Mutational analysis of a minibinder against a Luteolibacter DnaJ domain-containing protein

A tryptophan, the largest of the amino acids, lay in one of the helices of the site examined here, among aromatic, aliphatic and charged neighbours. The target was a DnaJ domain-containing protein from Luteolibacter, possibly a single domain of it, and the binder was a helical minibinder of 68 residues. All structures and effects on binding were a prediction model's estimates, and none was measured.

Target sequence: MMNPFATLGLEPRLAISEEELRAAFREAGKREHPDAGGSGEDFARVQEAFALLSRPSKRLRAWLAAKEISGDERGSISPGLVDLFGKVGTTLQQADAVTKRREAALSTLAKAMLEPAVQQARESLEAALDEVAAALAAEEAHFAAIEGGHGDPWRTARDLAFLEKWQAELKSRFASLW

Starting binder sequence: DDDDYKEALKDILLSALEAYDRTGSEESLARLRSFFVGYIVFFGDDDDDDDDSEELRALRAAVRERLS

Folding the sequences together gives this model.
Amino acid sequence: MMNPFATLGLEPRLAISEEELRAAFREAGKREHPDAGGSGEDFARVQEAFALLSRPSKRLRAWLAAKEISGDERGSISPGLVDLFGKVGTTLQQADAVTKRREAALSTLAKAMLEPAVQQARESLEAALDEVAAALAAEEAHFAAIEGGHGDPWRTARDLAFLEKWQAELKSRFASLW
Amino acid sequence: DDDDYKEALKDILLSALEAYDRTGSEESLARLRSFFVGYIVFFGDDDDDDDDSEELRALRAAVRERLS
Repeated sequence: MMNPFATLGLEPRLAISEEELRAAFREAGKREHPDAGGSGEDFARVQEAFALLSRPSKRLRAWLAAKEISGDERGSISPGLVDLFGKVGTTLQQADAVTKRREAALSTLAKAMLEPAVQQARESLEAALDEVAAALAAEEAHFAAIEGGHGDPWRTARDLAFLEKWQAELKSRFASLW
Repeated sequence: DDDDYKEALKDILLSALEAYDRTGSEESLARLRSFFVGYIVFFGDDDDDDDDSEELRALRAAVRERLS
């Protein structure tokens, strides 16, 4: 696997702001753009590195690889996230059921009668998204300690990967109900 | 990526099943049900998936038995 930090001209770091990461992407893109004599493949690698480092779970794994820190890549997630997973699952199932009911409705009146259920599903999805966003922020708050050699970086990486996947699924269902 | 996520969910589901088998409590059964719903949402309920191990298929069957 390439070192995406090096591709963007960055030292391996976890605490990178979105603004800083975008600035590094723009600078690396200038160097590798076909108009500046770069190849299309080199520009694609810059884009891939930016996408990878934009995801906290992938950034952490890339950082661990760059620091040559090995560990247990498999394992459980934090106990509090196990409980959140159940709530996310129930929320997604309920949203899918409402979507199916609305798709089966044959008239404008029947669809209008479903609007309270649709609004309830939207509210439940928003609440779950808020919880997942808060959990993501809480896990990312560990980055400074991990850089200092503390904490459990492999559990944090697993936690982040799950939360990111849960967030994507919730966002997809929320978009489907607008 | 999806294989790693699926394996981790299998471990969580197994842990929830073992907790229910140990305690028999309403809470552990509700947790098991919630985890199984989450698993089905993310990976489907396809018992004929060629990539699934015998262990995974047995786990799903055992969970379904407890939830029935």

The starting design could not be placed on the target with confidence. Every mutation was made in the binder, and each mutant was built on and compared with the best design so far.

1. Mutant Glu7Asp with Phe42Glu; predicted target binding diminished. The first mutation shortened an acidic side chain in helix 1, and the second replaced an aromatic ring in helix 2 with a charge. Neither parent nor mutant had a dependable pose, so contacts could not explain the decline. The starting design was retained.

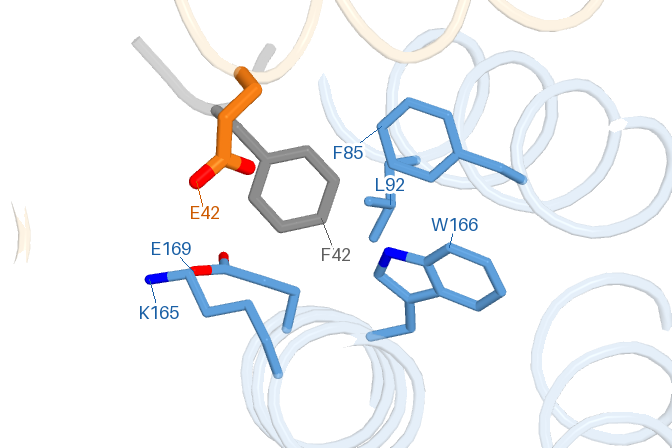
Phe42Glu is shown with the old side chain in gray, the new one in orange, and target residues Phe85, Leu92, Lys165, Trp166 and Glu169 in blue. Here and below, any dashes link polar atoms that lie close in one sampled model; the text goes by what most predictions agree on, which may be fewer bonds.

2. With Asp2Ala and Phe42Ser installed, the binder was predicted to be inferior, and both were discarded. Helix 1 lost a charge, and position 42 again lost its ring, this time for a small polar group. Placement remained uncertain, although the two results together hinted that hydrophobic bulk mattered at 42.

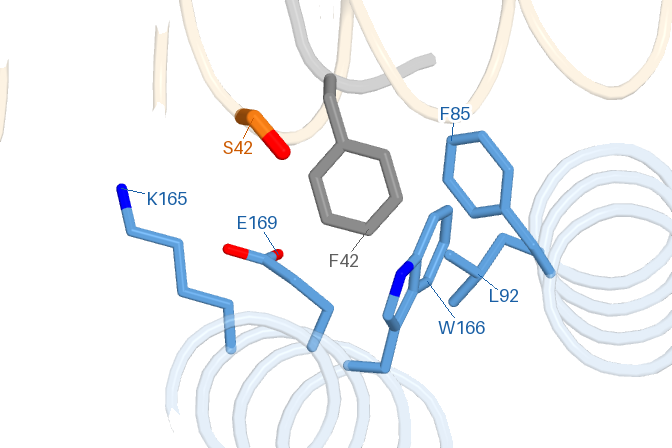
Phe42Ser is shown with target residues Phe85, Leu92, Lys165, Trp166 and Glu169.

3. Given Arg31Trp and Phe35Val, the binder was expected to bind the target worse. Helix 2 exchanged a positive charge for an indole and, one turn along, a ring for a short branched side chain. No reliable interface emerged to show which mutation was responsible, and neither was kept.

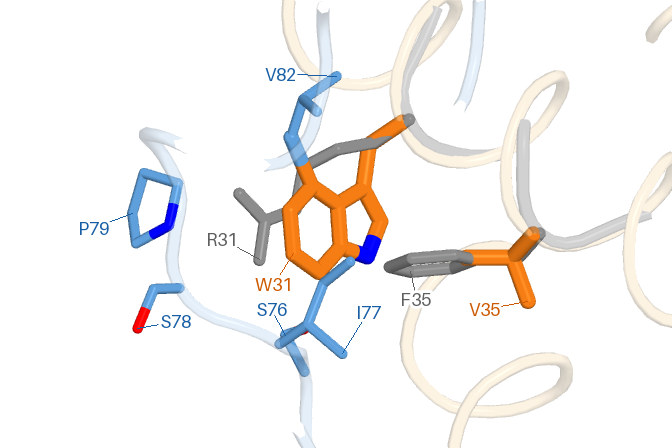
Arg31Trp and Phe35Val are shown near target Ser76, Ile77, Ser78, Pro79 and Val82, with the old binder superimposed on the new pose.

4. The Val37Tyr and Phe42Lys variant's modelled engagement with the target faded, and it was set aside. Both mutations lay in helix 2, and the pose was still unresolved. Acidic, neutral polar and basic replacements for Phe42 had now all accompanied a decline, though always alongside another mutation.

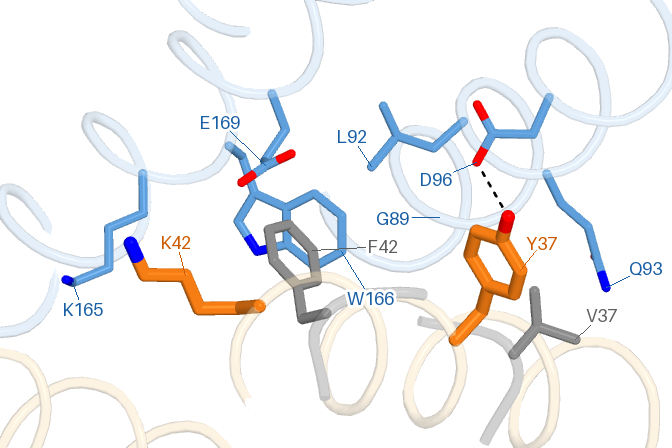
Phe42Lys and Val37Tyr are shown with target Gly89, Leu92, Gln93, Asp96, Lys165, Trp166 and Glu169.

5. Mutant Leu9Met with Arg31Leu; computed target binding weakened. A more flexible hydrophobic side chain entered helix 1, while helix 2 again gave up its arginine at 31. There were no trustworthy contacts to interpret, and the starting design stood.

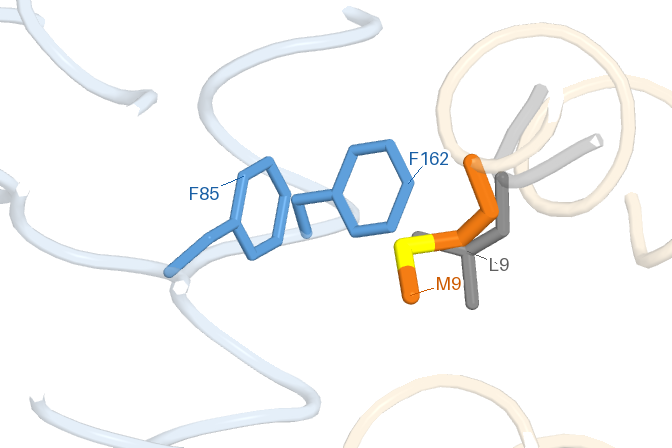
Leu9Met is shown with target Phe85 and Phe162.

6. With Phe35Met and Gly38Ala installed, the binder was predicted to be superior, and it became the best design so far. A credible pose appeared, in which Met35 rested against the target's Val82 and Ala38 against its Phe85. Alanine stabilizes helices better than glycine and offers a methyl group for packing, while methionine adapts to a surface more readily than a ring does. Either mutation could have supplied the gain.

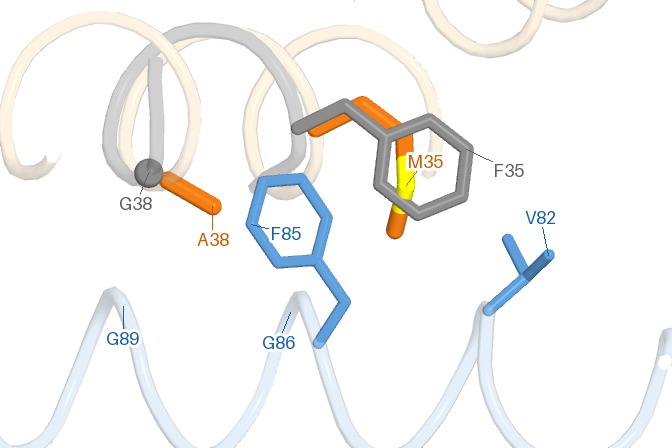
Phe35Met and Gly38Ala are shown with target Val82, Phe85, Gly86 and Gly89.

7. Given Tyr5Trp and Ala38Met, the binder was expected to bind far worse, and the pair was rejected. In helix 1, Tyr5 had lain against target Phe162 and Lys165 and formed a hydrogen bond to Trp166, while Ala38 had met Phe85. With both side chains enlarged, the pose became uncertain, which suggested crowding at one position or both.

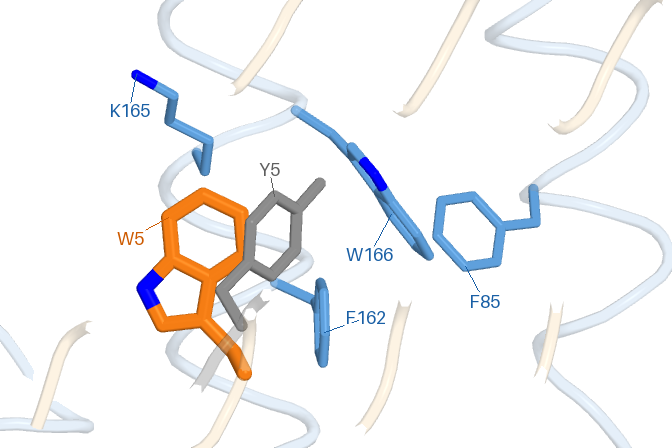
Tyr5Trp is shown with target Phe85, Phe162, Lys165 and Trp166.

8. The Val41Met and Arg60Lys variant's predicted engagement remained about steady, so the best design so far was unchanged. Met41 kept the valine's contacts with target Leu92 and Gln93 and also reached Gly89, without evident benefit. Position 60, in helix 3, made no lasting contact with the target as either arginine or lysine.

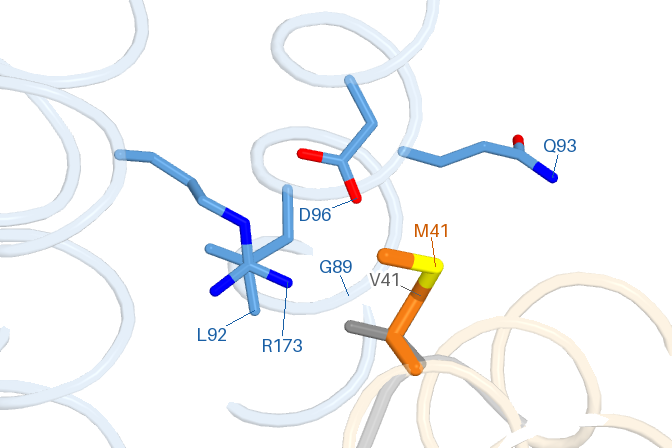
Val41Met is shown with target Gly89, Leu92, Gln93, Asp96 and Arg173.

9. Mutant Glu7Gln with Arg31Asn; predicted target binding diminished, and neither mutation was kept. Glu7 had formed a salt bridge with Arg74 in a target loop, and Arg31 another with the target's Asp83. Neutral amides could not reproduce these charge pairs, and the binder could no longer be positioned reliably. Lost electrostatic attraction was a plausible cause, consistent with the earlier uncharged replacements at 31.

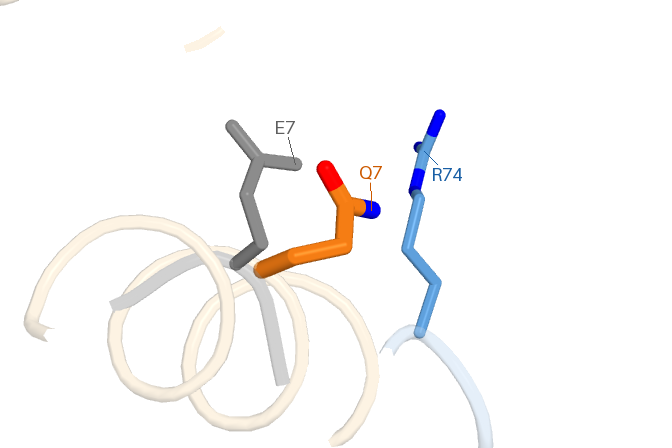
Glu7Gln is shown with target Arg74.

10. With Asp4Phe and Met35Trp installed, the binder was predicted to be greatly inferior and was dropped. Asp4 had only grazed target Arg74, whereas Met35 had sat against Val82. The mutant had no well-defined pose. The rigid indole may have been too large for position 35, although removing an acid near the target's arginine could also have contributed.

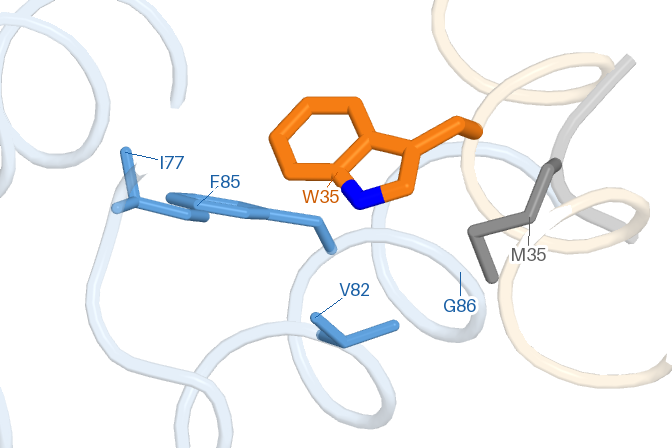
Met35Trp is shown with target Ile77, Val82, Phe85 and Gly86.

11. Given Leu9Trp and Tyr39Phe, the binder was expected to bind worse, and both were abandoned. Leu9 had touched the target's Phe85 and Phe162, while Tyr39, in helix 2, had merely brushed Phe85. Confidence in the pose was lost. An indole might have been hard to fit against those rings, but the missing hydroxyl at 39 was not tested separately.

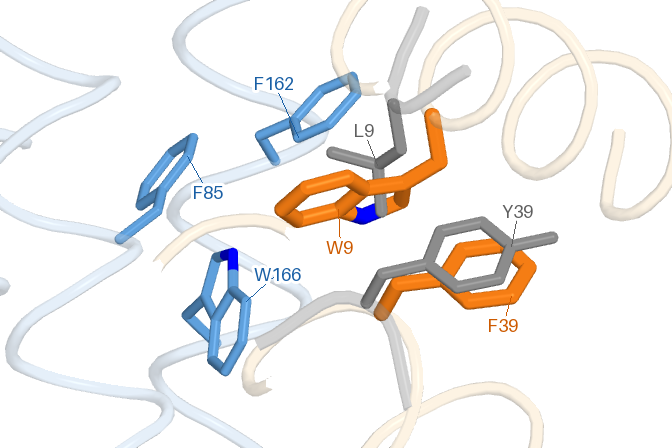
Leu9Trp is shown with target Phe85, Phe162 and Trp166.

12. The Val37Ile and Ala38Leu variant's modelled engagement faded, and it was not carried forward. Val37 had met target Gln93 and Ala38 had met Phe85, but the enlarged pair gave no dependable placement. As with methionine, a longer side chain at 38 may have held the helices apart where a methyl group allowed close approach.

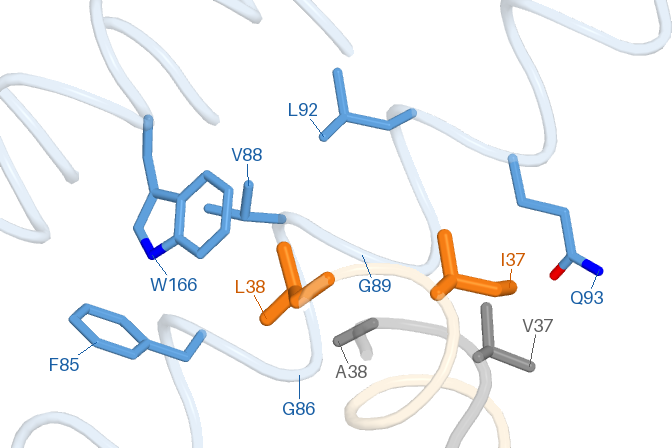
Ala38Leu and Val37Ile are shown with target Phe85, Gly86, Val88, Gly89, Leu92, Gln93 and Trp166.

13. Mutant Tyr5Met; predicted target binding enhanced, making this the best design so far. Methionine gave up the hydrogen bond to target Trp166, kept the contacts with Phe162 and Lys165, and added one with Ala161. This lone mutation showed that the hydrogen bond was dispensable in the model. A slender, flexible side chain apparently suited this surface better than an aromatic ring.

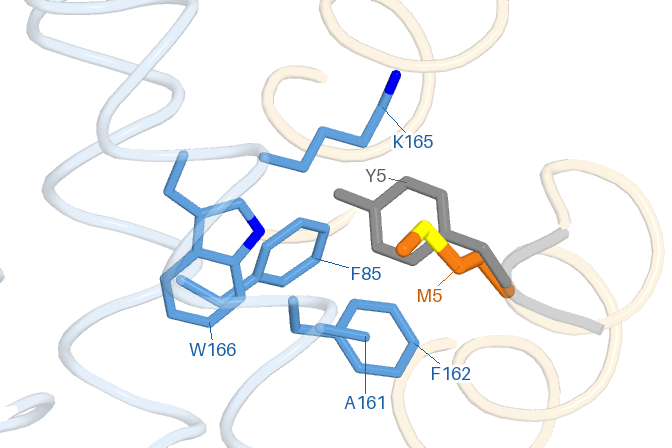
Tyr5Met is shown with target Phe85, Ala161, Phe162, Lys165 and Trp166.

14. With Leu9Phe and Val41Gln installed, the binder was predicted to be inferior, and neither was adopted. Phe9 still met target Phe85 and Phe162, while Gln41 kept Leu92 but exchanged Gln93 for Gly89. Elsewhere, the binder's Phe42 slipped from target Phe85 and Val88 toward Phe162, and Met5 left Lys165. New contacts from binder Glu7 to Arg74 and Val37 to Gly89 evidently did not compensate. Either bulk at 9 or polarity at 41 may have disturbed the fit.

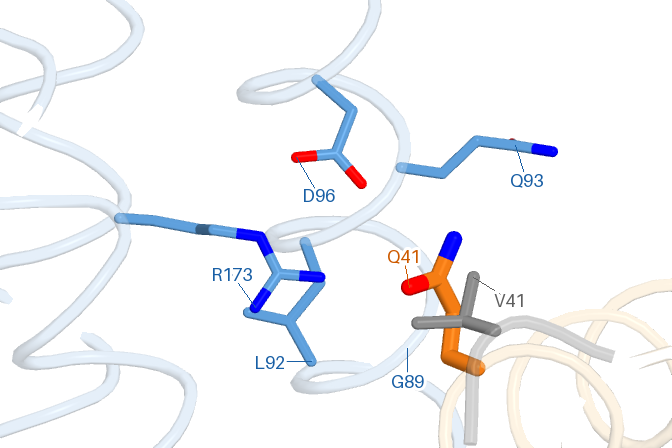
Val41Gln is shown with target Gly89, Leu92, Gln93, Asp96 and Arg173.

15. Given Met35Leu and Phe43Tyr, the binder was expected to bind far better, and it became the best design so far. Leu35 retained the contact with target Val82, and Tyr43, in helix 2, lightly touched Lys165 where phenylalanine had made no persistent contact. Binder Asp4 settled against target Arg74, while Ala8 left Phe162. These modest shifts did not account for so large a gain, and the credit could not be divided.

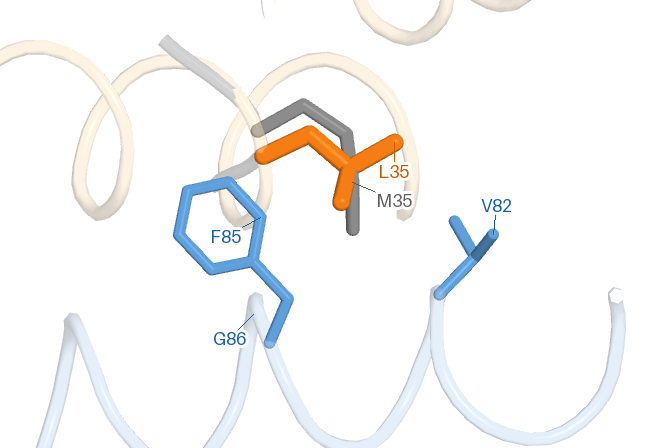
Met35Leu is shown with target Val82, Phe85 and Gly86.

16. The Phe42Tyr variant's predicted engagement fell steeply, and phenylalanine was retained. Phe42 had nestled among target Phe85, Val88, Leu92, Lys165, Trp166 and Glu169, whereas tyrosine kept only Lys165 and Trp166. Binder Leu9 and Ala38 also lost Phe85, and Asp4 moved its salt bridge from target Arg74 to Arg61, although Met5 gained Ala161 and Ala8 regained Phe162. The largely hydrophobic pocket apparently could not accommodate even an added hydroxyl, in keeping with the earlier polar replacements.

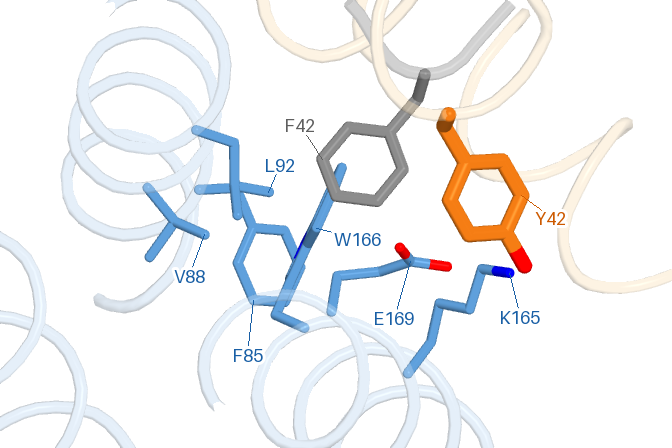
Phe42Tyr is shown with target Phe85, Val88, Leu92, Lys165, Trp166 and Glu169.

17. Mutant Asp2Glu with Leu9Ser; computed target binding enhanced, and both were kept. Glu2 preserved the salt bridge to target Lys165, and Ser9 kept Phe85 but released Phe162. Binder Ala8 took up Phe162, Ile12 moved from Val82 to Phe85, and Leu35 also reached Phe85. A small residue at 9 may have let its neighbours close in, which would fit the declines with methionine, tryptophan and phenylalanine there, but the longer acid at 2 could also have helped.

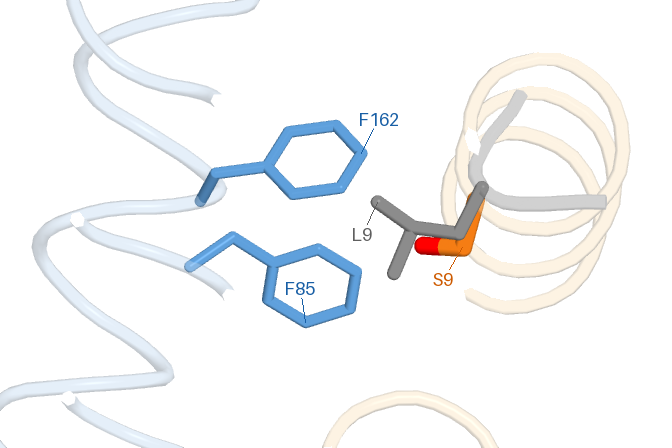
Leu9Ser is shown with target Phe85 and Phe162.

This last mutant was the best design overall, with a confidently modelled interface and predicted binding far better than at the start. It carried Asp2Glu, Tyr5Met, Leu9Ser, Phe35Leu, Gly38Ala and Phe43Tyr.

Final binder sequence: DEDDMKEASKDILLSALEAYDRTGSEESLARLRSLFVAYIVFYGDDDDDDDDSEELRALRAAVRERLS

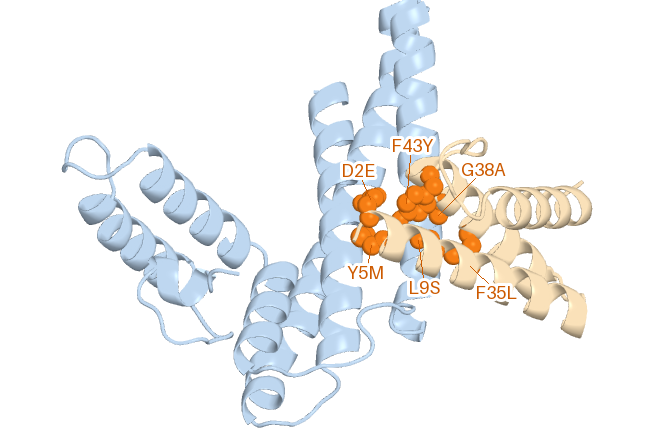
The whole final complex is shown with the target in pale blue, the binder in pale orange, and side chains that differ from the start as orange spheres.

The predictions favored close hydrophobic packing around the target's Phe85, which met the binder's Ser9, Ile12, Leu35, Ala38 and Phe42. The clearest preferences, each isolated by a single mutation, were for phenylalanine at 42, in the pocket lined by target Val88, Leu92 and Trp166, and methionine at 5, against target Phe162 and Lys165. Paired mutations pointed to small residues at 9 and 38 and to leucine at 35, accompanied by tyrosine at 43. Valine at 37 and 41 sufficed near target Gln93, and methionine was tolerated at 41.

Around this core, the favored design paired its Glu2 with target Lys165, Asp4 with Arg74, and Arg31 with Asp83. The changes to avoid, according to the predictions, were polar groups at 42 and, less certainly, large side chains at 9 or 38, tryptophan at 5 or 35, and removal of these complementary charges.